Mutating an antibody Fv against an Acinetobacter DUF1311 protein

The target is a DUF1311 domain-containing protein from Acinetobacter: MKKIVLLGICLASSLTFAAGQDTDACNELADLAAAVMQQRQDGVPLETQERIALEFEDESKALYEEIVQASYEQPIYRTDLVKQQSVEKIRKQYFELCMAAEKVH

The starting Fv, with its heavy and light chains each numbered sequentially: VH: QVQLVQSGAEVKKPGSSVKVSCKASGGTFSNHIFSWVRQAPGQGLEWMGRIIPVFDVTNYAQKFQGRVTITADKSTSTAYMELSSLRSEDTAVYYCARERVLSDDDDYAFEYWGQGTLVTVSS VL: DIQMTQSPSSVSASVGDRVTITCRASQGIDNDLAWYQQTPGKAPKLLIYAASNLESGVPSRFSGSGSGTDFTLTISSLQPEDFATYYCQQYYDLPVTFGPGTKVDIK

Predicted structure:
């Protein structure tokens, strides 16, 4: 309970920089996506993620909800190795999307 | 199975606008990159622009800047391309395509393509 | 913008022939190059990505090589279904650009 609330607050702060799209901001977004997938693989129910999403505002909330959707469409894998691979895969996806958006300039 | 299904062929008059849709299915939508590529009859491929729906970020080829608008509707998993001030040179097949982001080699090649939408601009 | 050129513009070849198509970029693009096959009336199909990696489901007679500015697509033994136009495409920088295409006619 306390860790989930604290994580939500810290991540809301980090998400305000996702639109700035430097390497540090993209790493923070990727770390958020990895954390959500890890929670999926640990069996955290979707309802918990929906409650955490309420701690976010506007564009940050929408982004968090999309990461949750992407993570929760995946199965909970059976082995620790495949679980870890799924976490790294979504991390890379959001890092690369964020870096691609940086090329706007 | 990822599929991109485009709206049907259109016949337009010079000076009007056209809006082509591209509905994605078989996966998530917002966390991918969608491009629009056109091909005039007997000609090569020409990139027009792209959208990253999760960030609502667009990039346009300079040739089309000011005439093209690319949007996405996350609720329907649909990307759109609107081209305004049409002229006969805009007669082409318009394709949507999705870039690969999840490759070991970090490539952004166009893995999935829509079937194409013929837009004919004539008096 | 990075300009892409292809050579030859067309080629006629027999079934079983080795066909080689070249692509040149106006500046270095590392290995950020893809090859597409397009048959008449259809969307392009990805063959090669990252200059040399064969896309899943593409026959092994297709191969790609090169880096920097000079790239090659090779069809080791031409088949009747390989009648198509072939395009190279760089994704190193925006705007994305394609080569003008190489038409392969099978006799």
């Amino acid at each position: 309970m306390k860790k989930i609330v604290l994580l939500g607050i810290c991540l809301a702060s980090s998400l305000t920089f996702a639109a700035g799209q430097d390497t540090d901001a993209c790493n923070e977004l990727a770390d958020l996506a990895a954390a959500v997938m890890q929670q999926r693989q640990d069996g955290v129910p979707l309802e918990t993620q929906e409650r955490i999403a309420l701690e976010f505002e506007d564009e940050s909330k929408a982004l968090y909800e999309e990461i949750v959707q992407a993570s929760y469409e995946q199965p909970i894998y059976r082995t620790d190795l495949v679980k870890q691979q799924s976490v790294e895969k979504i991390r890379k996806q959001y890092f690369e999307l964020c870096m691609a958006a940086e090329k706007v300039h | 199975q990822v599929q991109l299904v485009q709206s049907g062929a259109e016949v337009k008059k010079p000076g009007s606008s056209v809006k082509v849709s591209c509905k994605a299915s078989g996966g998530t939508f917002s966390n991918h990159i969608f491009s629009w590529v056109r091909q005039a009859p007997g000609q090569g491929l020409e990139w027009m622009g792209r959208i990253i729906p999760v960030f609502d970020v667009t990039n346009y080829a300079q040739k089309f800047q000011g005439r093209v608008t690319i949007t996405a509707d996350k609720s329907t998993s649909t990307a759109y391309m609107e081209l305004s001030s049409l002229r006969s040179e805009d007669t082409a097949v318009y394709y949507c395509a999705r870039e690969r982001v999840l490759s070991d080699d970090d490539d952004y090649a166009f893995e999935y393509w829509g079937q194409g939408t013929l837009v004919t601009v004539s008096s | 913008d990075i300009q892409m050129t292809q050579s030859p513009s067309s080629v006629s070849a027999s079934v079983g022939d080795r066909v080689t198509i070249t692509c040149r970029a106006s500046q270095g693009i590392d290995n950020d190059l893809a090859w597409y096959q397009q048959t008449p009336g259809k969307a392009p199909k990805l063959l090669i990505y990252a200059a040399s990696n064969l896309e899943s489901g593409v026959p092994s007679r297709f191969s790609g090589s090169g880096s920097g500015t000079d790239f090659t697509l090779t069809i080791s033994s031409l088949q009747p279904e390989d009648f198509a136009t072939y395009y190279c495409q760089q994704y190193y920088d925006l705007p994305v650009t394609f080569g003008p295409g190489t038409k392969v006619d099978i006799k």

Every structure and every effect on binding described here is a computational prediction, not a measurement.

1. Heavy Y108, in CDR-H3, hydrogen-bonds to target E96. Does heavy Y108W sacrifice binding strength? Result: No, predicted strength is preserved, and the starting design remains the best so far. Tryptophan lies against target E96 and L97, but the hydrogen bond goes, as does one between heavy S103 and target K92. The broader ring may just repay those losses.

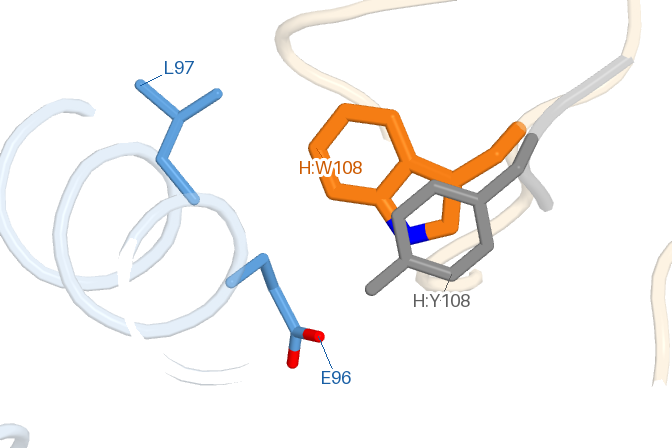
Heavy Y108W beside target E96 and L97, with the old side chain gray, the new one orange and target residues blue. Here and below, any dashes link polar atoms that lie close in one sampled model; the discussion ignores those that don't recur across predictions.

2. Heavy H32, in CDR-H1, only grazes target Q93 and L97. Is heavy H32F an improvement over the best design so far? Result: No, it is a predicted step backward, and histidine stays. Phenylalanine brushes Q93 alone, and heavy V101 leaves target E96, although heavy T28 and N31 gain hydrogen bonds. A wholly nonpolar ring may suit this spot poorly.

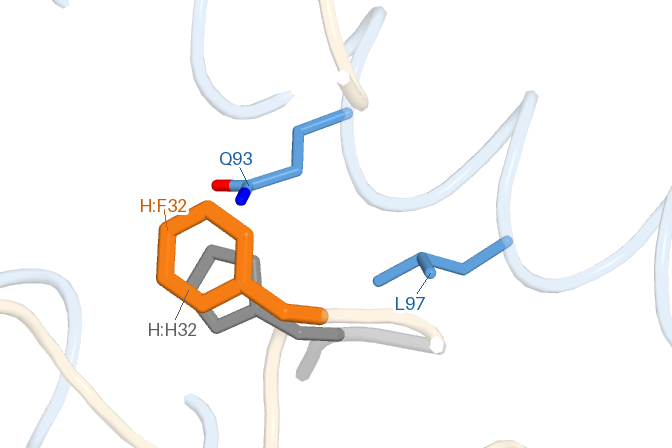
Heavy H32F with target Q93 and L97.

3. Heavy N31, in CDR-H1, touches target Q93 and Y94, with a backbone hydrogen bond to Q93. In CDR-H3, heavy L102 rests on target K89 and Q93, and the heavy S103 backbone bonds to target K92. Would heavy N31L, L102G and S103G together compromise the hold on the target? Result: Unlikely; the hold is predicted to tighten, and all three are carried forward. Heavy L31 spreads across target A70, I90, Q93, Y94 and L97, a largely hydrophobic patch. Heavy G102 gains a backbone hydrogen bond to target E96, and G103 keeps the one to K92. Better burial and a more pliable loop could both help, but this design cannot separate them.

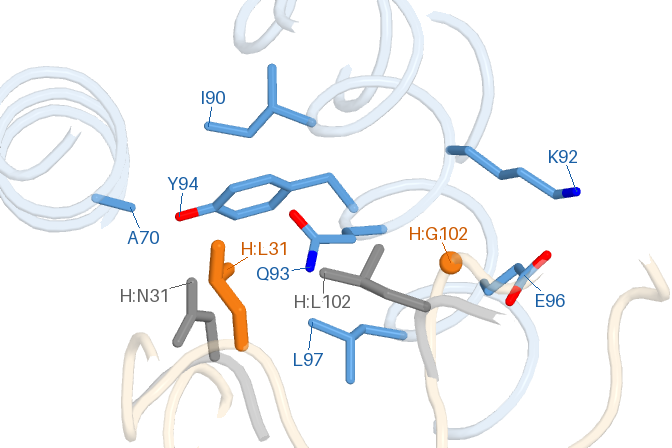
Heavy N31L and L102G with target A70, I90, K92, Q93, Y94, E96 and L97.

4. Heavy V57, in CDR-H2, sits against target A101. Would heavy V57I make a stronger or weaker binder? Result: Neither; predicted binding is comparable, and valine stays. Isoleucine meets target A19 instead, apparently trading one small hydrophobic contact for another.

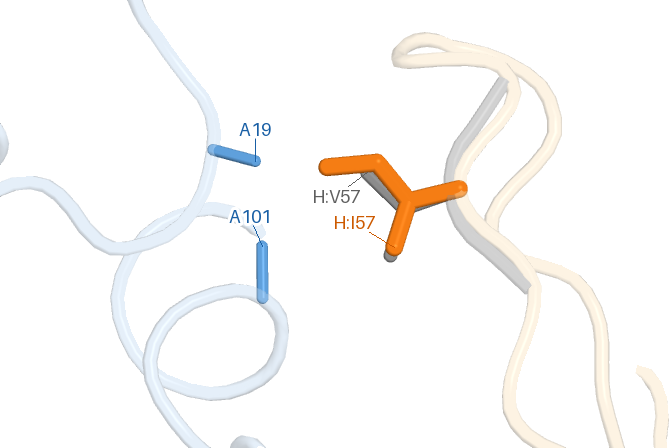
Heavy V57I with target A19 and A101.

5. Light L94, in CDR-L3, leans on H105, the target's last residue. Does light L94Y cost binding strength? Result: No, computed strength holds steady, and the mutation is left behind. Tyrosine lies against target K103 instead. Changing partners at this end of the target seems to matter little.

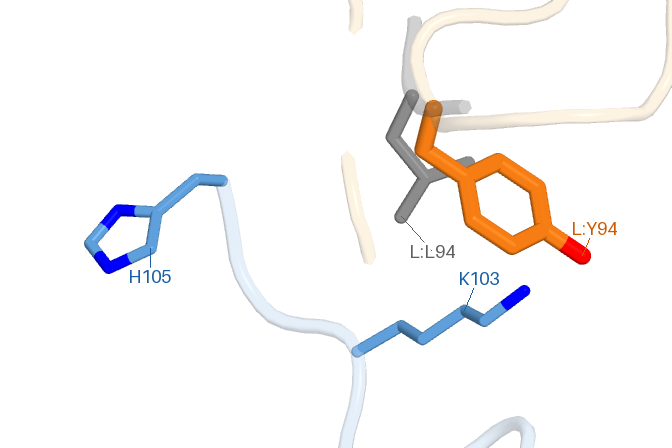
Light L94Y with target K103 and H105.

6. Heavy F55, in CDR-H2, nestles among target L29, L63, L97 and C98. Does heavy F55E improve on the best design so far? Result: No, predicted binding falls back, so phenylalanine stays. Glutamate gives up that whole cluster and touches only target A101. A charged side chain is probably a poor substitute for a ring on such a greasy surface.

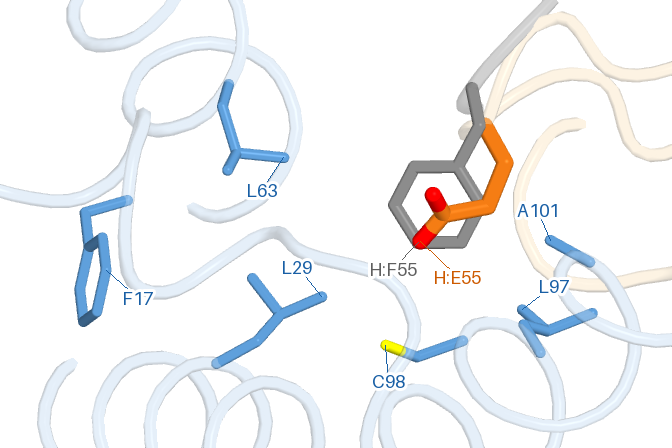
Heavy F55E with target F17, L29, L63, L97, C98 and A101.

7. Heavy G103 hydrogen-bonds through its backbone to target K92. Would heavy G103P loosen the antibody's hold? Result: Yes, the modelled hold is compromised, and glycine is kept. Proline merely skims target K89 and K92. The hydrogen bond disappears, along with the neighboring one from heavy G102 to target E96. Proline restricts the backbone and has no amide hydrogen, so it likely disrupts the loop shape behind these bonds.

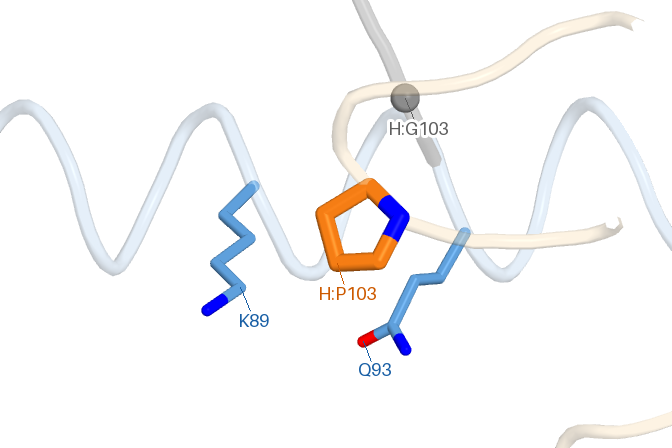
Heavy G103P with target K89 and Q93.

8. Heavy L31 covers target A70, I90, Q93, Y94 and L97. With heavy L31V, would you call the binder stronger or weaker? Result: Weaker, by prediction, and leucine stays. Valine keeps Q93, Y94 and L97 but misses A70 and I90, while heavy I52 and V54 also lose some packing. Both side chains are hydrophobic, which suggests that leucine's reach matters.

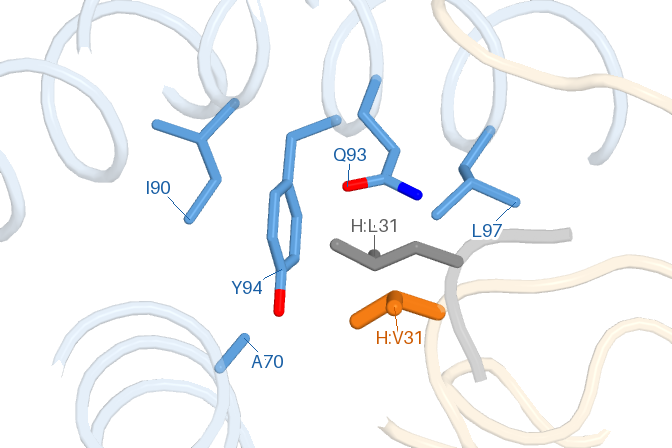
Heavy L31V with target A70, I90, Q93, Y94 and L97.

9. Light L94 rests against target H105. Does light L94E sacrifice binding strength? Result: No, strength is expected to stay about level, and the best design so far is unchanged. Glutamate still touches H105 and adds a backbone hydrogen bond to it, while heavy R50 loses its bond to the target A100 backbone. These may cancel, or this peripheral position may simply be tolerant.

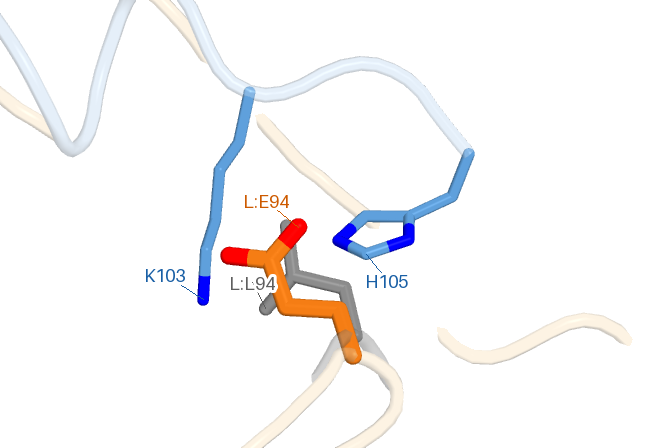
Light L94E with target K103 and H105.

10. Heavy Y108 now lies on target E96 and A100 and bonds to the E96 backbone. In CDR-L3, the light Y91 backbone bonds to target K103, and light D93 grazes target H105. Is heavy Y108F with light Y91E and D93Q an improvement? Result: No, it is predicted to be on par, and none is kept. Heavy F108 retains the packing without the bond, light E91 retains its backbone bond, and light Q93 makes no lasting contact. The surviving contacts depend on a ring and a backbone, which may explain the tolerance.

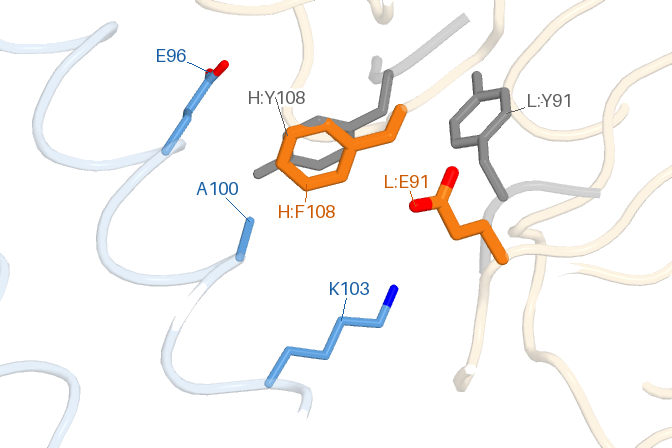
Heavy Y108F and light Y91E with target E96, A100 and K103.

11. Heavy H32 now makes only glancing contact with target L97. Would heavy H32Y compromise the hold? Result: Unlikely; the computed hold tightens, making this the best design so far. Tyrosine lightly brushes target K89, Q93 and L97, while heavy F55 slips off target L63 and heavy Y108 off target A100. These contacts do not explain the gain. Since phenylalanine fares worse than histidine in an earlier background, a ring with a polar group may be what suits this position.

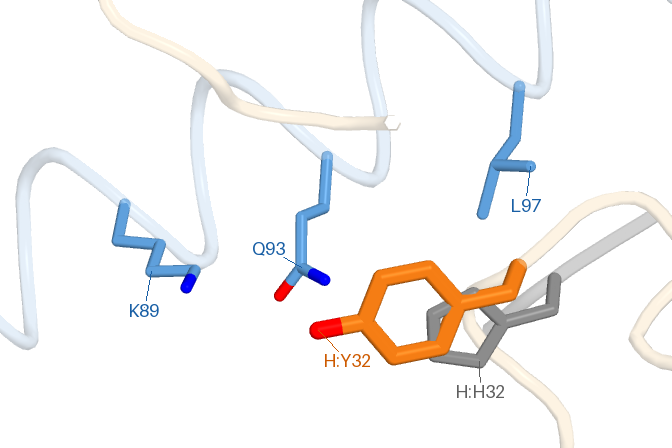
Heavy H32Y with target K89, Q93 and L97.

12. The heavy G102 backbone hydrogen-bonds to target E96. Would heavy G102L, which restores the starting residue, give a stronger or weaker binder? Result: Far weaker in the prediction, so glycine stays. Leucine reaches target K89, but the E96 bond is lost, as is the backbone bond from heavy D104 to target K92. New contacts from heavy F55 and Y108 do not compensate. This reversal isolates position 102 and suggests that a bulky side chain keeps the loop's backbone from settling against the target helix.

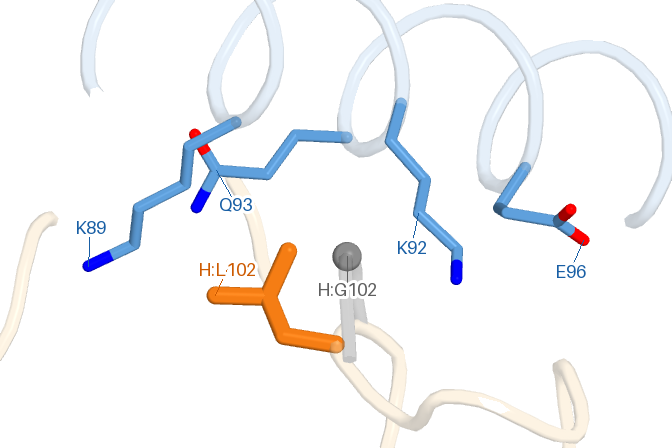
Heavy G102L with target K89, K92, Q93 and E96.

13. Heavy F55 touches target L29, L97, C98 and A101, the heavy G103 backbone bonds to target K92, and light D93 skims target H105. Do heavy F55V and G103Y with light D93Y sacrifice binding strength? Result: Yes, predicted strength drops sharply, and all three are discarded. Heavy V55 abandons the cluster for target F17, heavy Y103 meets target K89, and light Y93 rests on H105. The backbone bonds from heavy positions 102 to 104 all vanish. Both heavy mutations are plausible causes, though neither is isolated.

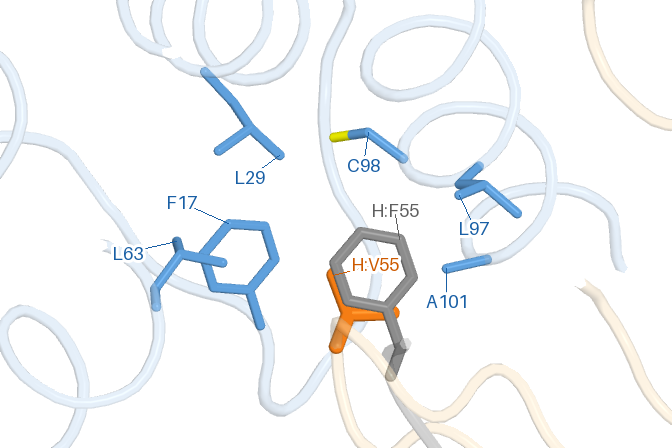
Heavy F55V with target F17, L29, L63, L97, C98 and A101.

14. Heavy I52, in CDR-H2, lies across target L97, A100 and A101, while heavy G103 bonds to target K92 and light D93 brushes target H105. Are heavy I52L and G103K with light D93W an improvement? Result: No, they are a large predicted step backward and are dropped. Heavy L52 loses L97, heavy K103 scarcely reaches K92, and light W93 lies on H105. Heavy D105 gains a salt bridge to K92, but the same CDR-H3 backbone bonds disappear. That pattern points toward position 103, without clearing the other mutations.

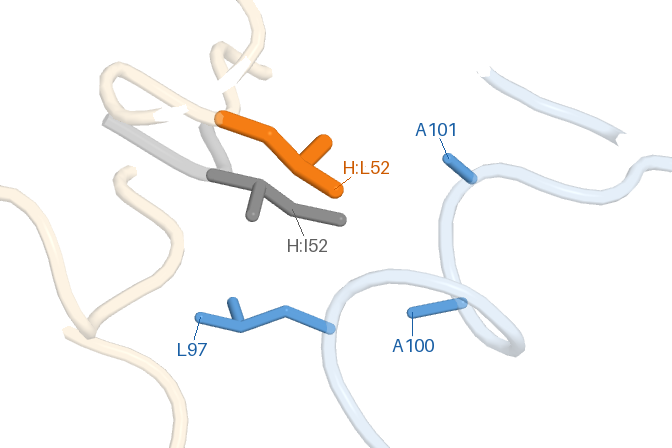
Heavy I52L with target L97, A100 and A101.

15. Heavy Y32 sits at the fringe of target K89, Q93 and L97. Would heavy Y32S compromise the hold? Result: Yes, the hold is predicted to weaken, and tyrosine stays. Serine keeps only a faint contact with L97, and neighboring heavy L31 stops packing against Q93. A hydroxyl alone seems insufficient; the ring may help support CDR-H1.

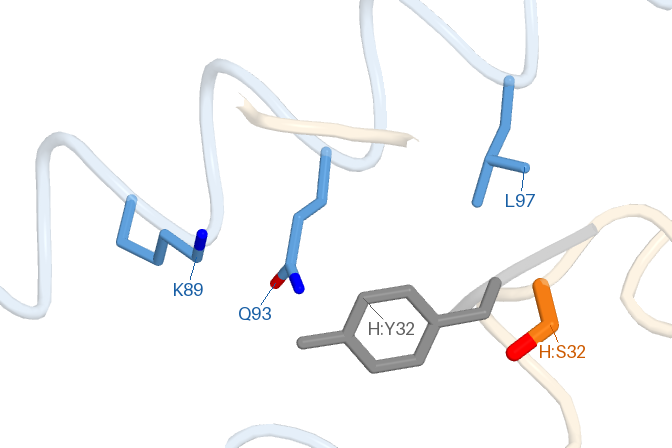
Heavy Y32S with target K89, Q93 and L97.

16. Heavy Y32 has the same light contacts with target K89, Q93 and L97. Would heavy Y32E make the binder stronger or weaker? Result: Weaker, as modelled, so tyrosine is retained. Glutamate just grazes L97 and forms no salt bridge with K89. Such small contact changes explain little, though the outcome fits a preference for a polar aromatic residue.

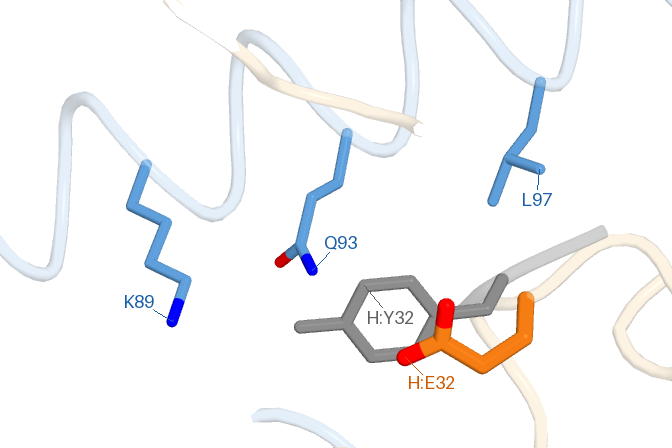
Heavy Y32E with target K89, Q93 and L97.

17. Heavy Y108 presses against target E96 and hydrogen-bonds to its backbone. Does heavy Y108R give up binding strength? Result: No, predicted strength improves, and this becomes the best design so far. Arginine keeps the packing and replaces the hydrogen bond with a salt bridge to E96, although heavy F55 loses target A101. The charge pairing likely supplies something the aromatic residues cannot, and may ease repulsion between E96 and nearby heavy D106.

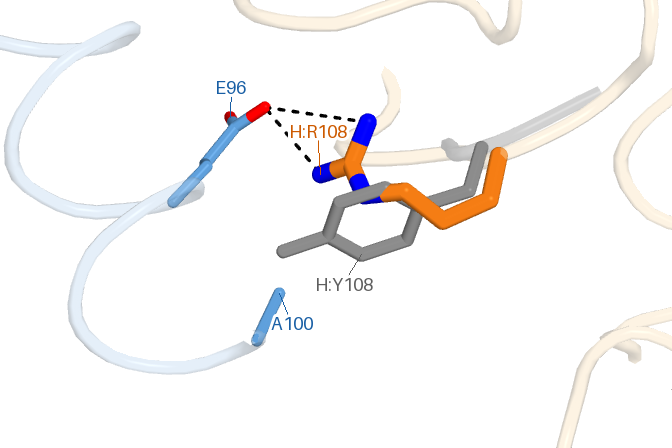
Heavy Y108R with target E96 and A100.

18. Heavy S30, in CDR-H1, grazes target L97. Heavy D106 forms a salt bridge with target K92 but sits near the like-charged target E96, which pairs with heavy R108. Do heavy S30A, D106N and R108F improve on the best design so far? Result: No, predicted binding is on par, and none is adopted. Heavy A30 skims target E66 and L97, N106 hydrogen-bonds to K92, and F108 lies on E96. Both salt bridges are gone, but so is the repulsion, and these effects may balance.

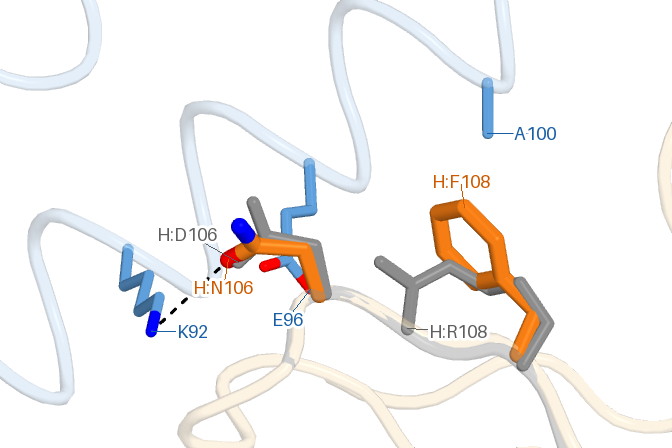
Heavy D106N and R108F with target K92, E96 and A100.

The best design overall is design 17, which carries heavy N31L, H32Y, L102G, S103G and Y108R and is predicted to bind far better than the start: VH: QVQLVQSGAEVKKPGSSVKVSCKASGGTFSLYIFSWVRQAPGQGLEWMGRIIPVFDVTNYAQKFQGRVTITADKSTSTAYMELSSLRSEDTAVYYCARERVGGDDDDRAFEYWGQGTLVTVSS VL: DIQMTQSPSSVSASVGDRVTITCRASQGIDNDLAWYQQTPGKAPKLLIYAASNLESGVPSRFSGSGSGTDFTLTISSLQPEDFATYYCQQYYDLPVTFGPGTKVDIK

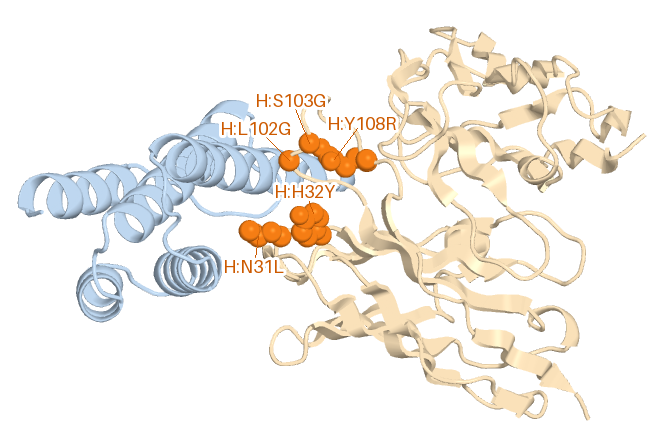
The final complex, with the target pale blue, the binder pale orange and side chains that differ from the start as orange spheres.

What does this target want from a binder? The predictions favor hydrophobic coverage of the helical surface around target L97, supplied by heavy L31, I33, I52, V54, F55 and V101. Leucine at heavy 31 has the reach to include target A70 and I90, and phenylalanine at heavy 55 fits against target L29, L97 and C98. Heavy 32 does best as tyrosine, despite its faint contacts.

At target K92 and E96, the predictions favor glycines at heavy 102 and 103, whose backbones make the hydrogen bonds, along with compatible charges. Heavy D106 and R108 provide salt bridges, though a design with both neutralized does about as well. None of the designs with light-chain mutations brings a predicted gain.

The changes to avoid, on these predictions, are shortening heavy L31, putting a negative charge at heavy 55, taking the ring or the polar group away from heavy 32, and crowding the CDR-H3 glycines with leucine at 102 or proline at 103. Large side chains at heavy 103 also look risky, though they appear only alongside other mutations.